Engineer: The target is the ferrous iron transporter FeoA-like domain-containing protein from Thermofilaceae.

Its sequence: MALSNRIPLLFAKPGSRVKVISFEGGRGSMRRLFELGVVPGEELRVVFNNAGPIVVERSGTRIAIGRGLAARIIVEVIE

The starting antibody Fv, numbered sequentially along each chain: VH: EVQLQQSGTVLARPGTSVKMSCKASGYNFTKYSIHWVKQRPGQGLEWIGSIFPKYGYLNYKQKFKGKAKLTAVTSASTAYMEVNSLTNEDSAVYYCTRDDSREGREYWGQGTLVTVSA VL: DIQMTQTTSSLSASLGDRVTIGCRASQDVGNELNWYQQKPDGAVRLLIYYIDNLASGVPSRFSGSGSGTHFSLTISNLEQEDIGTYFCHQSYSLLTTFGSGTKLEIK

Predicted structure:
């Protein structure tokens, strides 16, 4: 848990289940993530990760996250 | 049973490089990150960086960028660390570790002692 | 980088004592505060993760507490096998860091 399986969300692959750990960004970006329900402790399933936005599923709802923002979301791979 | 077996003690000259290994067994090698930790004689633990083979993700502490190079050979279930341009400050024990996020465990290699002397 | 400060570098205590080791983070690290034990022979193990969760095989006389930037490791009923060096560690950042360590001796 301490020296763990953590990556930026940007690197997560389709089918992975991940847990949001922290965010490396400014207050505006944090507010945007909060409004989308992408907060520490939340589990996401990566649906699509290609050249465009990262599509994740949170509690049955699909959310598109821009690649710049996804690079700042730190997740732990739990799959 | 998960095990991390590290390569043996290295005696090296200043200005050379060393490449040490961390052979993993007992689990799916690519699904877990391998972390590397340095400890100089009489000093504390210092995190160097990590490699996550499945995701191709490398992460380094700033001071070790360009100094340490982490690689992995999936077919051999082995992670490697190369430390270049050796000085006395590189004399240390180097550990590799793997976390098991589901069991509250960490697996540590036995360490590789590197001694740099003229 | 997030700095982890352990102001006490060494500590002596008697068998059976209750010992507390402190740690301070340079910023709020949430619950991402862990403790490691290094035995005199050099063996390192995870002791506590996420402030107060005992790692597998760790005796219940060890406990952790704290929040935000201030954290403590407590050993109740100190035993001979508890000799070693204790490091706090933050895993909030991908650039994880250890404290400088507190050496525990028994007298």
């Amino acid at each position: 848990m301490a020296l763990s399986n953590r990556i930026p969300l940007l690197f997560a692959k389709p089918g992975s289940r991940v847990k949001v750990i922290s965010f490396e960004g400014g207050r505006g970006s944090m507010r945007r993530l909060f409004e989308l329900g992408v907060v520490p402790g939340e589990e996401l399933r990566v649906v699509f990760n290609n050249a465009g936005p990262i599509v994740v599923e949170r509690s049955g709802t699909r959310i598109a996250i821009g690649r710049g923002l996804a690079a700042r979301i730190i997740v732990e791979v739990i799959e | 049973e998960v095990q991390l077996q590290q390569s043996g003690t290295v005696l090296a000259r200043p200005g050379t490089s060393v490449k040490m290994s961390c052979k993993a067994s007992g689990y799916n090698f690519t699904k877990y990150s391998i972390h590397w930790v340095k400890q100089r004689p009489g000093q504390g633990l210092e995190w160097i960086g990590s490699i996550f083979p499945k995701y191709g993700y490398l992460n380094y502490k700033q001071k070790f960028k360009g100094k340490a190079k982490l690689t992995a050979v999936t077919s051999a279930s082995t992670a490697y660390m190369e430390v270049n341009s050796l000085t006395n400050e590189d004399s240390a024990v180097y550990y590799c570790t793997r976390d098991d996020s589901r069991e509250g465990r960490e697996y540590w290699g036995q360490g590789t002692l590197v001694t740099v002397s003229a | 980088d997030i700095q982890m400060t352990q102001t006490t570098s060494s500590l002596s205590a008697s068998l059976g004592d209750r010992v507390t080791i402190g740690c301070r983070a340079s910023q709020d690290v949430g619950n991402e505060l862990n403790w490691y034990q290094q035995k005199p022979d050099g063996a390192v193990r995870l002791l506590i993760y996420y402030i107060d969760n005992l790692a597998s095989g760790v005796p219940s006389r060890f406990s952790g507490s704290g929040s935000g930037t201030h954290f403590s490791l407590t050993i109740s009923n100190l035993e001979q096998e508890d000799i070693g060096t204790y490091f706090c560690h933050q895993s909030y950042s991908l650039l994880t860091t250890f404290g400088s360590g507190t050496k525990l001796e028994i007298k």

Analyst: All structures and binding changes here are computational predictions, not experimental observations.

Engineer: How would you classify light Ser91Thr, in CDR-L3: enhancing, neutral or detrimental?

Analyst: Detrimental to predicted affinity, so the start remains the working design. Like serine, threonine touches target Ala2 and hydrogen-bonds through its backbone to target Arg6. Elsewhere, heavy His35 and Arg102 lose their bonds to the target backbone. The extra methyl may shift the fit, but the local contacts don't explain the loss.

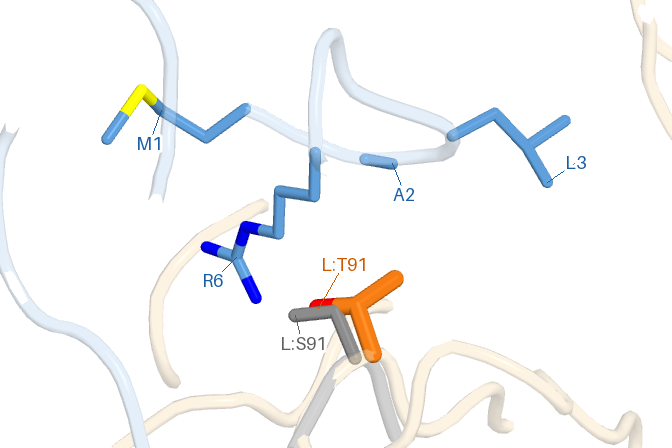
Light Ser91Thr, with the old side chain gray, the new one orange, and target Met1, Ala2, Leu3 and Arg6 blue. Dashes in these pictures mark polar contacts in a single prediction; only those that persist from model to model count as bonds in the text.

Engineer: Would heavy Glu106Phe, in CDR-H3, bind more weakly than the working design, or more strongly?

Analyst: More weakly, by prediction, so it is dropped. Glutamate hydrogen-bonds to the backbone of target Leu3. Phenylalanine cannot do that and finds no lasting contact, while heavy Trp108 also loses touch with that leucine.

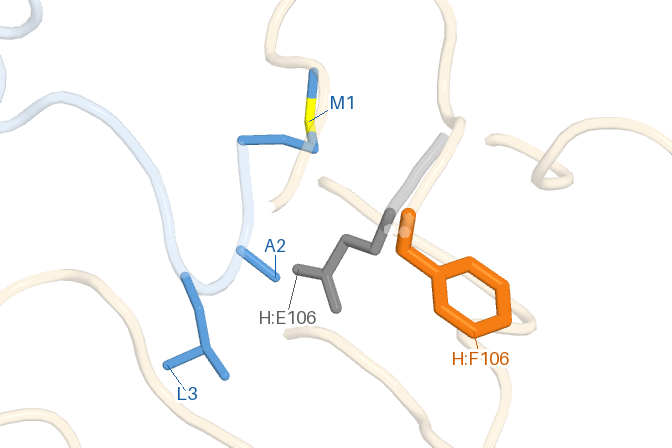
Heavy Glu106Phe with target Met1, Ala2 and Leu3.

Engineer: Does heavy Ser101Asn, in the same loop, make a stronger or a weaker candidate?

Analyst: Neither; predicted binding seems equivalent, and serine stays. Serine rests against target Met1, whereas asparagine reaches target Glu76 and bonds to the backbone of target Val77. It looks like an even trade.

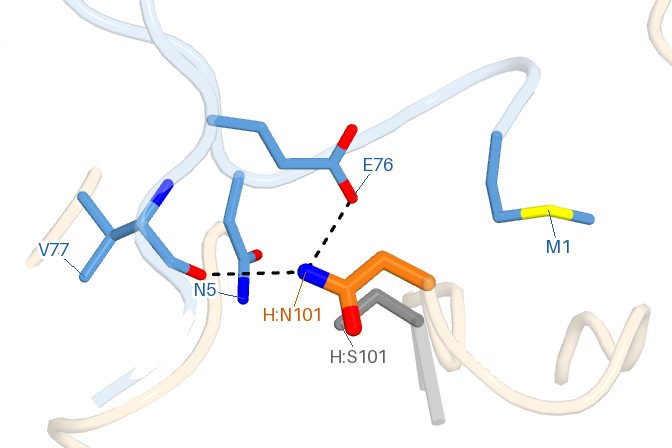
Heavy Ser101Asn with target Met1, Glu76 and Val77.

Engineer: What is the net effect of light His89Trp with light Tyr92Phe, both in CDR-L3?

Analyst: A large predicted loss in binding, and neither is kept. Light His89 sits against target Ala2 and Leu3, while light Tyr92 touches target Ser22 and bonds to it through its own backbone. The candidate cannot be placed reliably, so its contacts are unknown. Tryptophan may crowd the target's N-terminus, though either swap could be responsible.

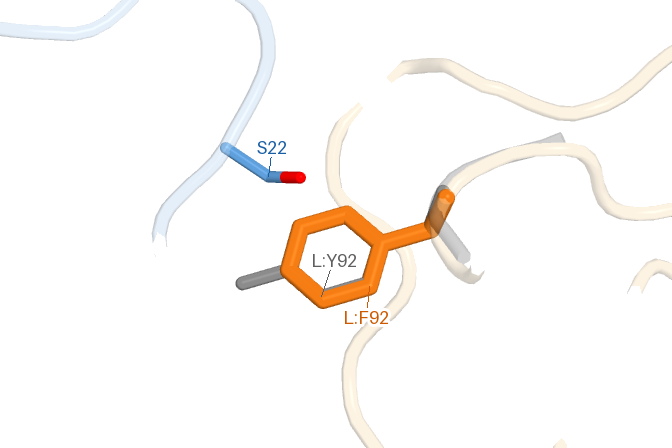
Light Tyr92Phe, laid onto the earlier design's pose, with target Ser22.

Engineer: Is heavy Tyr57Ile with heavy Thr97Leu enhancing, neutral or detrimental?

Analyst: Strongly detrimental in the prediction, so both are discarded. Heavy Tyr57, in CDR-H2, covers target Ile7, Pro8 and Phe11, while heavy Thr97, in CDR-H3, only grazes target Leu3. No dependable binding arrangement emerges. Losing a broad ring from that hydrophobic patch is a plausible cause, but so is the added bulk at heavy 97.

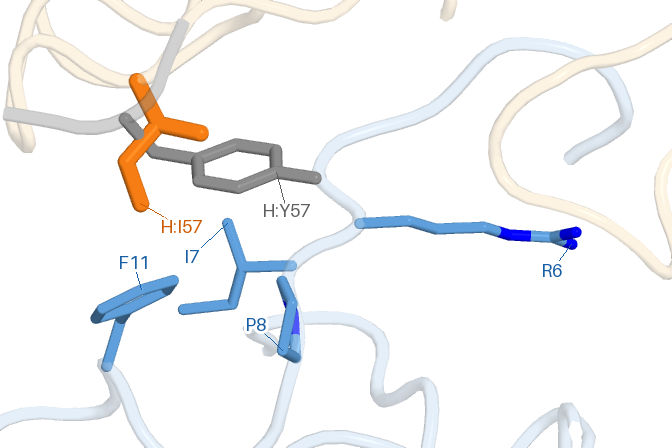
Heavy Tyr57Ile with target Ile7, Pro8 and Phe11.

Engineer: Would heavy Asp99Gly with light Ser91Arg bind more weakly or more strongly?

Analyst: Probably neither; they are predicted roughly equal to the working design, which stands. Glycine in CDR-H3 gives up aspartate's close contact with target Met1, Leu3 and Ser4, but removes a negative charge near target Glu76. Arginine takes over the bond to target Met1's backbone, yet brings positive charge near target Arg6. With new heavy-chain bonds to target Leu3 and Asn5, gains and costs may cancel.

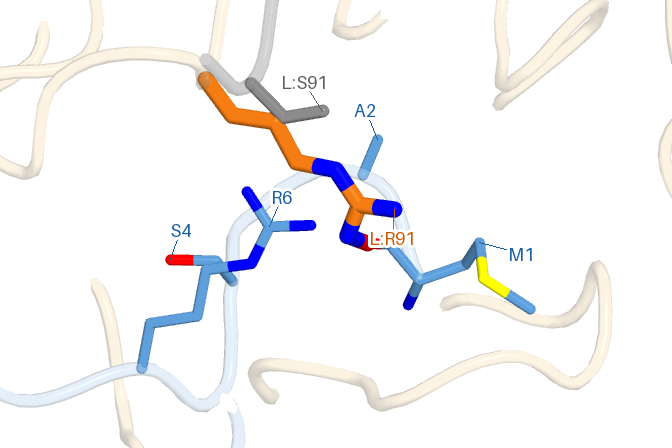
Light Ser91Arg with target Met1, Ala2, Ser4 and Arg6.

Engineer: Is heavy Tyr32Leu with light Leu94Trp a stronger or a weaker candidate?

Analyst: Much weaker, it seems from the prediction, and it is set aside. Heavy Tyr32, in CDR-H1, only brushes target Asn5, but light Leu94, in CDR-L3, nestles among target Arg6, Pro8 and Ile74. Tryptophan may be too large there, although the new complex is too uncertain to show it.

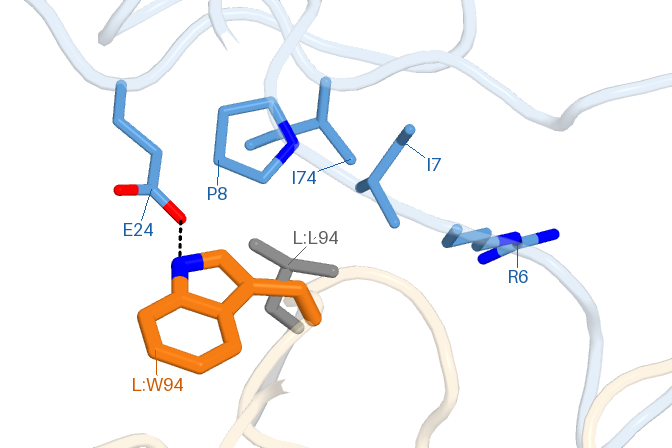
Light Leu94Trp with target Arg6, Pro8 and Ile74.

Engineer: What is the net effect of light Leu94Phe alone?

Analyst: A large net loss in computed binding, again without a trustworthy placement. This time the position is isolated. Both aromatic replacements fare badly, suggesting that the space beside target Pro8 and Ile74 suits a branched aliphatic chain better than a rigid ring. Leucine stays.

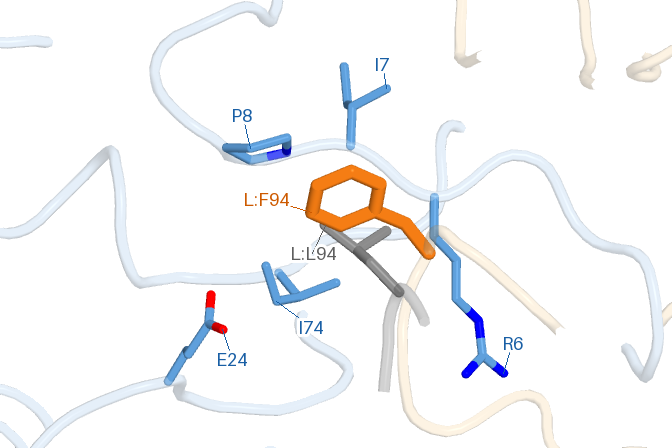
Light Leu94Phe with target Arg6, Pro8 and Ile74.

Engineer: How would you classify light Glu32Tyr, in CDR-L1?

Analyst: As enhancing predicted affinity, and it enters the working design. Glutamate's salt bridge with target Arg6 goes, but tyrosine lies against target Arg6 and Ile21 and hydrogen-bonds to the latter's backbone. The backbone of heavy Lys31 also gains a bond to target Asn5. A ring that covers surface and offers a hydroxyl apparently outweighs the charge pair.

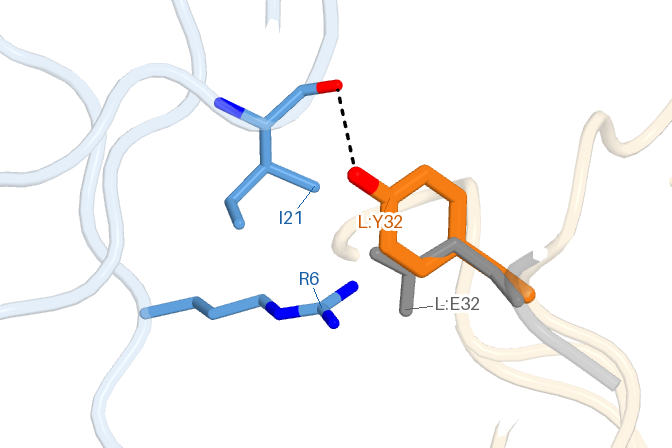
Light Glu32Tyr with target Arg6 and Ile21.

Engineer: Would adding heavy Tyr32Asp and heavy Phe52Ile weaken binding or strengthen it?

Analyst: Most likely weaken it, the prediction says, so neither carries forward. Heavy Phe52, in CDR-H2, spans target Asn5, Ile7 and Val77, whereas isoleucine merely skims target Arg6 and Ile7. Aspartate loses tyrosine's faint touch on target Asn5. Heavy His35 also shifts from target Leu3 to Met1, suggesting that the N-terminus sits differently.

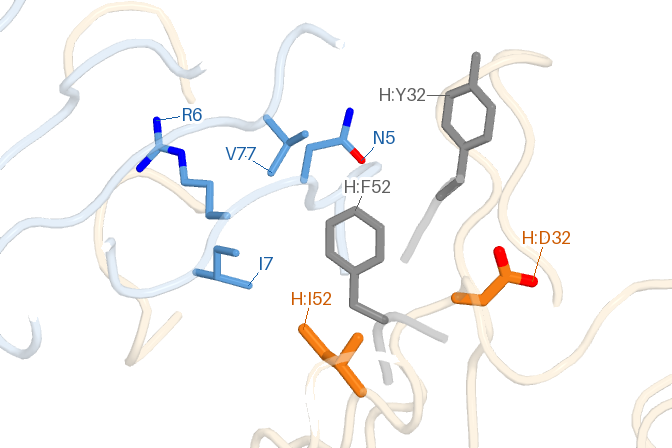
Heavy Phe52Ile and Tyr32Asp with target Asn5, Arg6, Ile7 and Val77.

Engineer: Does heavy Phe52Ser with light Tyr50Leu give a stronger or a weaker candidate?

Analyst: A far weaker one, as modelled, and it is dropped. Serine bonds to target Asn5 but leaves target Ile7 and Val77. In CDR-L2, light Tyr50 lies against target Met1 and bonds to its backbone and to target Arg6; leucine hardly reaches that methionine. Either lost ring could matter.

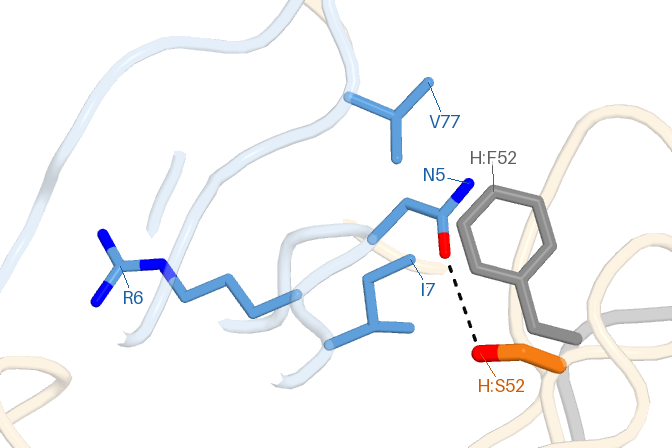
Heavy Phe52Ser with target Asn5, Ile7 and Val77.

Engineer: What is the net effect of heavy Tyr57Trp with heavy Asp99Asn?

Analyst: A predicted net loss, leaving the working design unchanged. Tryptophan retains tyrosine's contacts with target Ile7, Pro8 and Phe11. Asparagine removes the like charge near target Glu76 but loses contact with target Ser4. Any electrostatic relief seems insufficient, and the cost cannot be assigned to one swap.

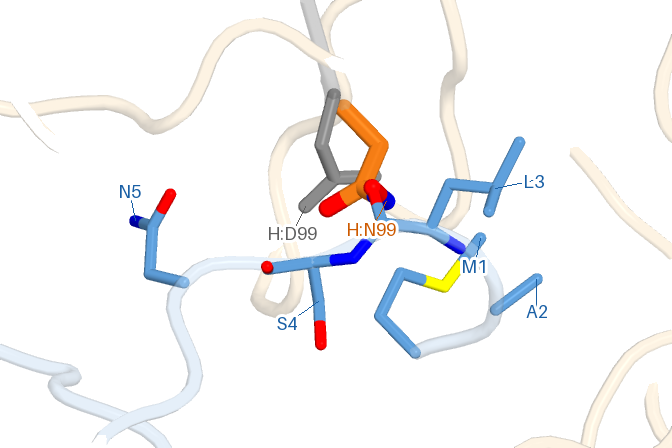
Heavy Asp99Asn with target Met1, Leu3 and Ser4.

Engineer: Is heavy Tyr55Glu with heavy Asp99Phe enhancing, neutral or detrimental?

Analyst: Severely detrimental to modelled affinity, so both go. In CDR-H2, glutamate keeps tyrosine's contacts with target Ile7, Lys13, Ser16 and Val77 and adds a bond to that lysine's backbone, but loses target Ala12. Phenylalanine loses target Leu3. These contacts hardly explain so large a drop, though burying a charge beside hydrophobic residues may contribute.

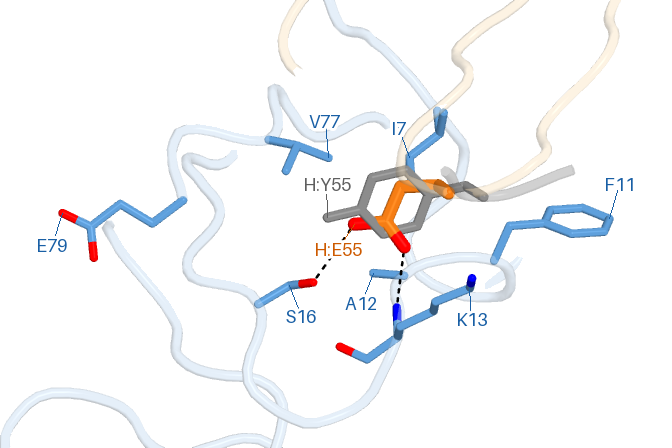
Heavy Tyr55Glu with target Ile7, Ala12, Lys13, Ser16 and Val77.

Engineer: Would heavy Tyr55Trp with heavy Asp100Trp bind more weakly or more strongly?

Analyst: Weaker binding is expected, and neither is adopted. Heavy Trp55 covers tyrosine's patch without the hydrogen bond to target Ser16, while heavy Trp100, in CDR-H3, firms up a marginal contact with target Met1. The bulk may disturb neighbours: heavy Phe52 loses target Ile7, heavy Lys54 its bond to target Lys13, and heavy Asp99 its contact with target Leu3.

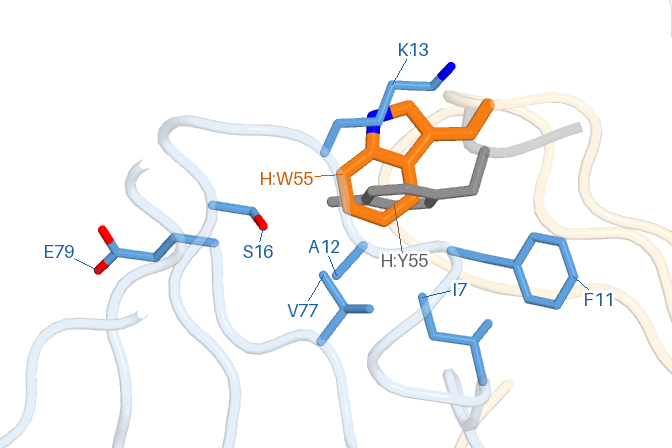
Heavy Tyr55Trp with target Ile7, Ala12, Lys13, Ser16 and Val77.

Engineer: Is heavy Tyr55Thr with light His89Leu a stronger or a weaker candidate?

Analyst: Far weaker, going by the prediction, so it is discarded. There is no credible complex to inspect. Threonine may be too short for tyrosine's patch around target Ile7 and Val77, and leucine may fit target Ala2 and Leu3 less well than histidine does.

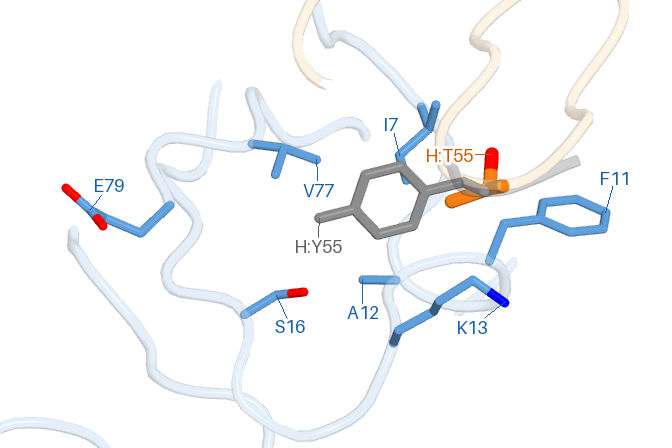
Heavy Tyr55Thr with target Ile7, Ala12, Lys13 and Val77.

Engineer: What is the net effect of heavy Lys54Gly with heavy Gly104His?

Analyst: A net gain in predicted binding, and both join the working design. In CDR-H2, glycine preserves the bond to target Lys13, which needs only the binder's backbone. In CDR-H3, histidine grazes target Met1 just as glycine does. Light Tyr36 gains target Leu3, while heavy Tyr55 loses its bond to target Ser16. The loops may settle more comfortably, but the contacts offer no clear explanation.

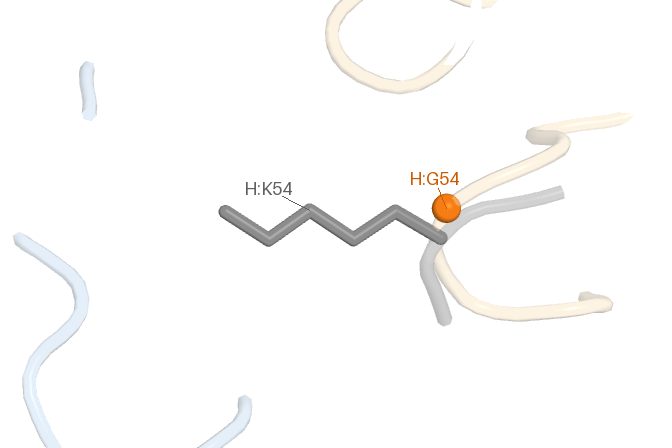
Heavy Lys54Gly, with no target residue near enough to be drawn.

Engineer: How would you classify heavy Ser101Arg with light Leu95Gln?

Analyst: Enhancing, by prediction, and both are kept. Arginine trades serine's contact with target Met1 for target Ile78, and heavy Asp99 stops resting against that methionine. Neither residue at light 95, in CDR-L3, holds a persistent target contact. Arginine's reach, or its charge near target Glu76, may help, but no salt bridge appears and neither swap can take sole credit.

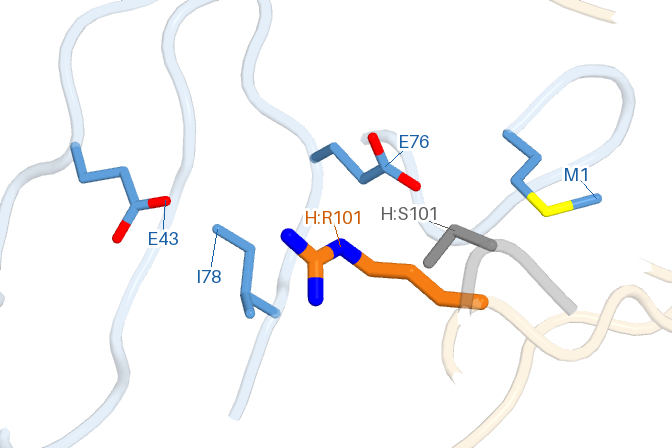
Heavy Ser101Arg with target Met1, Glu43, Glu76 and Ile78.

Engineer: Which design comes out best overall?

Analyst: The one carrying light Glu32Tyr and Leu95Gln with heavy Lys54Gly, Ser101Arg and Gly104His. Its predicted binding is far better than the start's, with moderate confidence in the modelled interface.

Its sequence: VH: EVQLQQSGTVLARPGTSVKMSCKASGYNFTKYSIHWVKQRPGQGLEWIGSIFPGYGYLNYKQKFKGKAKLTAVTSASTAYMEVNSLTNEDSAVYYCTRDDRREHREYWGQGTLVTVSA VL: DIQMTQTTSSLSASLGDRVTIGCRASQDVGNYLNWYQQKPDGAVRLLIYYIDNLASGVPSRFSGSGSGTHFSLTISNLEQEDIGTYFCHQSYSLQTTFGSGTKLEIK

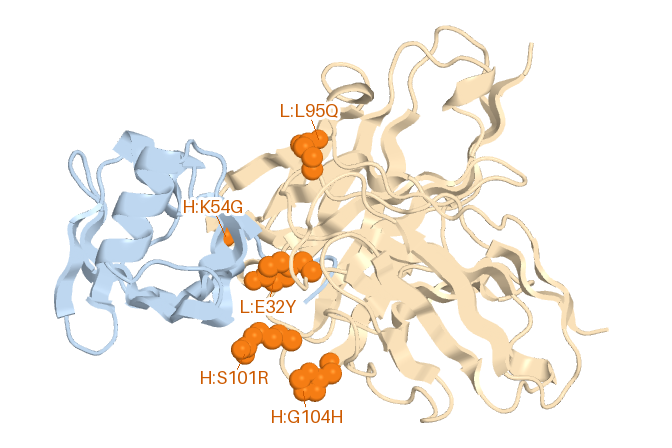
The whole final complex, with the target pale blue, the binder pale orange and side chains that differ from the start as orange spheres.

Engineer: So what does this target want from a binder?

Analyst: The predictions favor a snug cradle for its N-terminal segment. Light Tyr49 and Tyr50 meet target Met1, light Tyr36 and His89 meet target Ala2 and Leu3, and heavy His35 and Trp108 also flank that leucine. Polar side chains at heavy His35, Asp99 and Glu106 hydrogen-bond to the segment's backbone.

They also favor the aromatics heavy Phe52, Tyr55 and Tyr57 over target Ile7, Pro8, Phe11 and Val77, although that evidence comes from paired swaps. Single swaps support tyrosine at light 32 beside target Ile21, leucine at light 94 and glutamate at heavy 106. Heavy 54 needs only its backbone, and heavy 101 accommodates a long arginine.

The predictions argue against rings at light 94 or heavy 106 and threonine at light 91. Less directly, they discourage replacing light His89 or Tyr50, and either shrinking the CDR-H2 aromatics or enlarging that loop's tyrosines to tryptophan.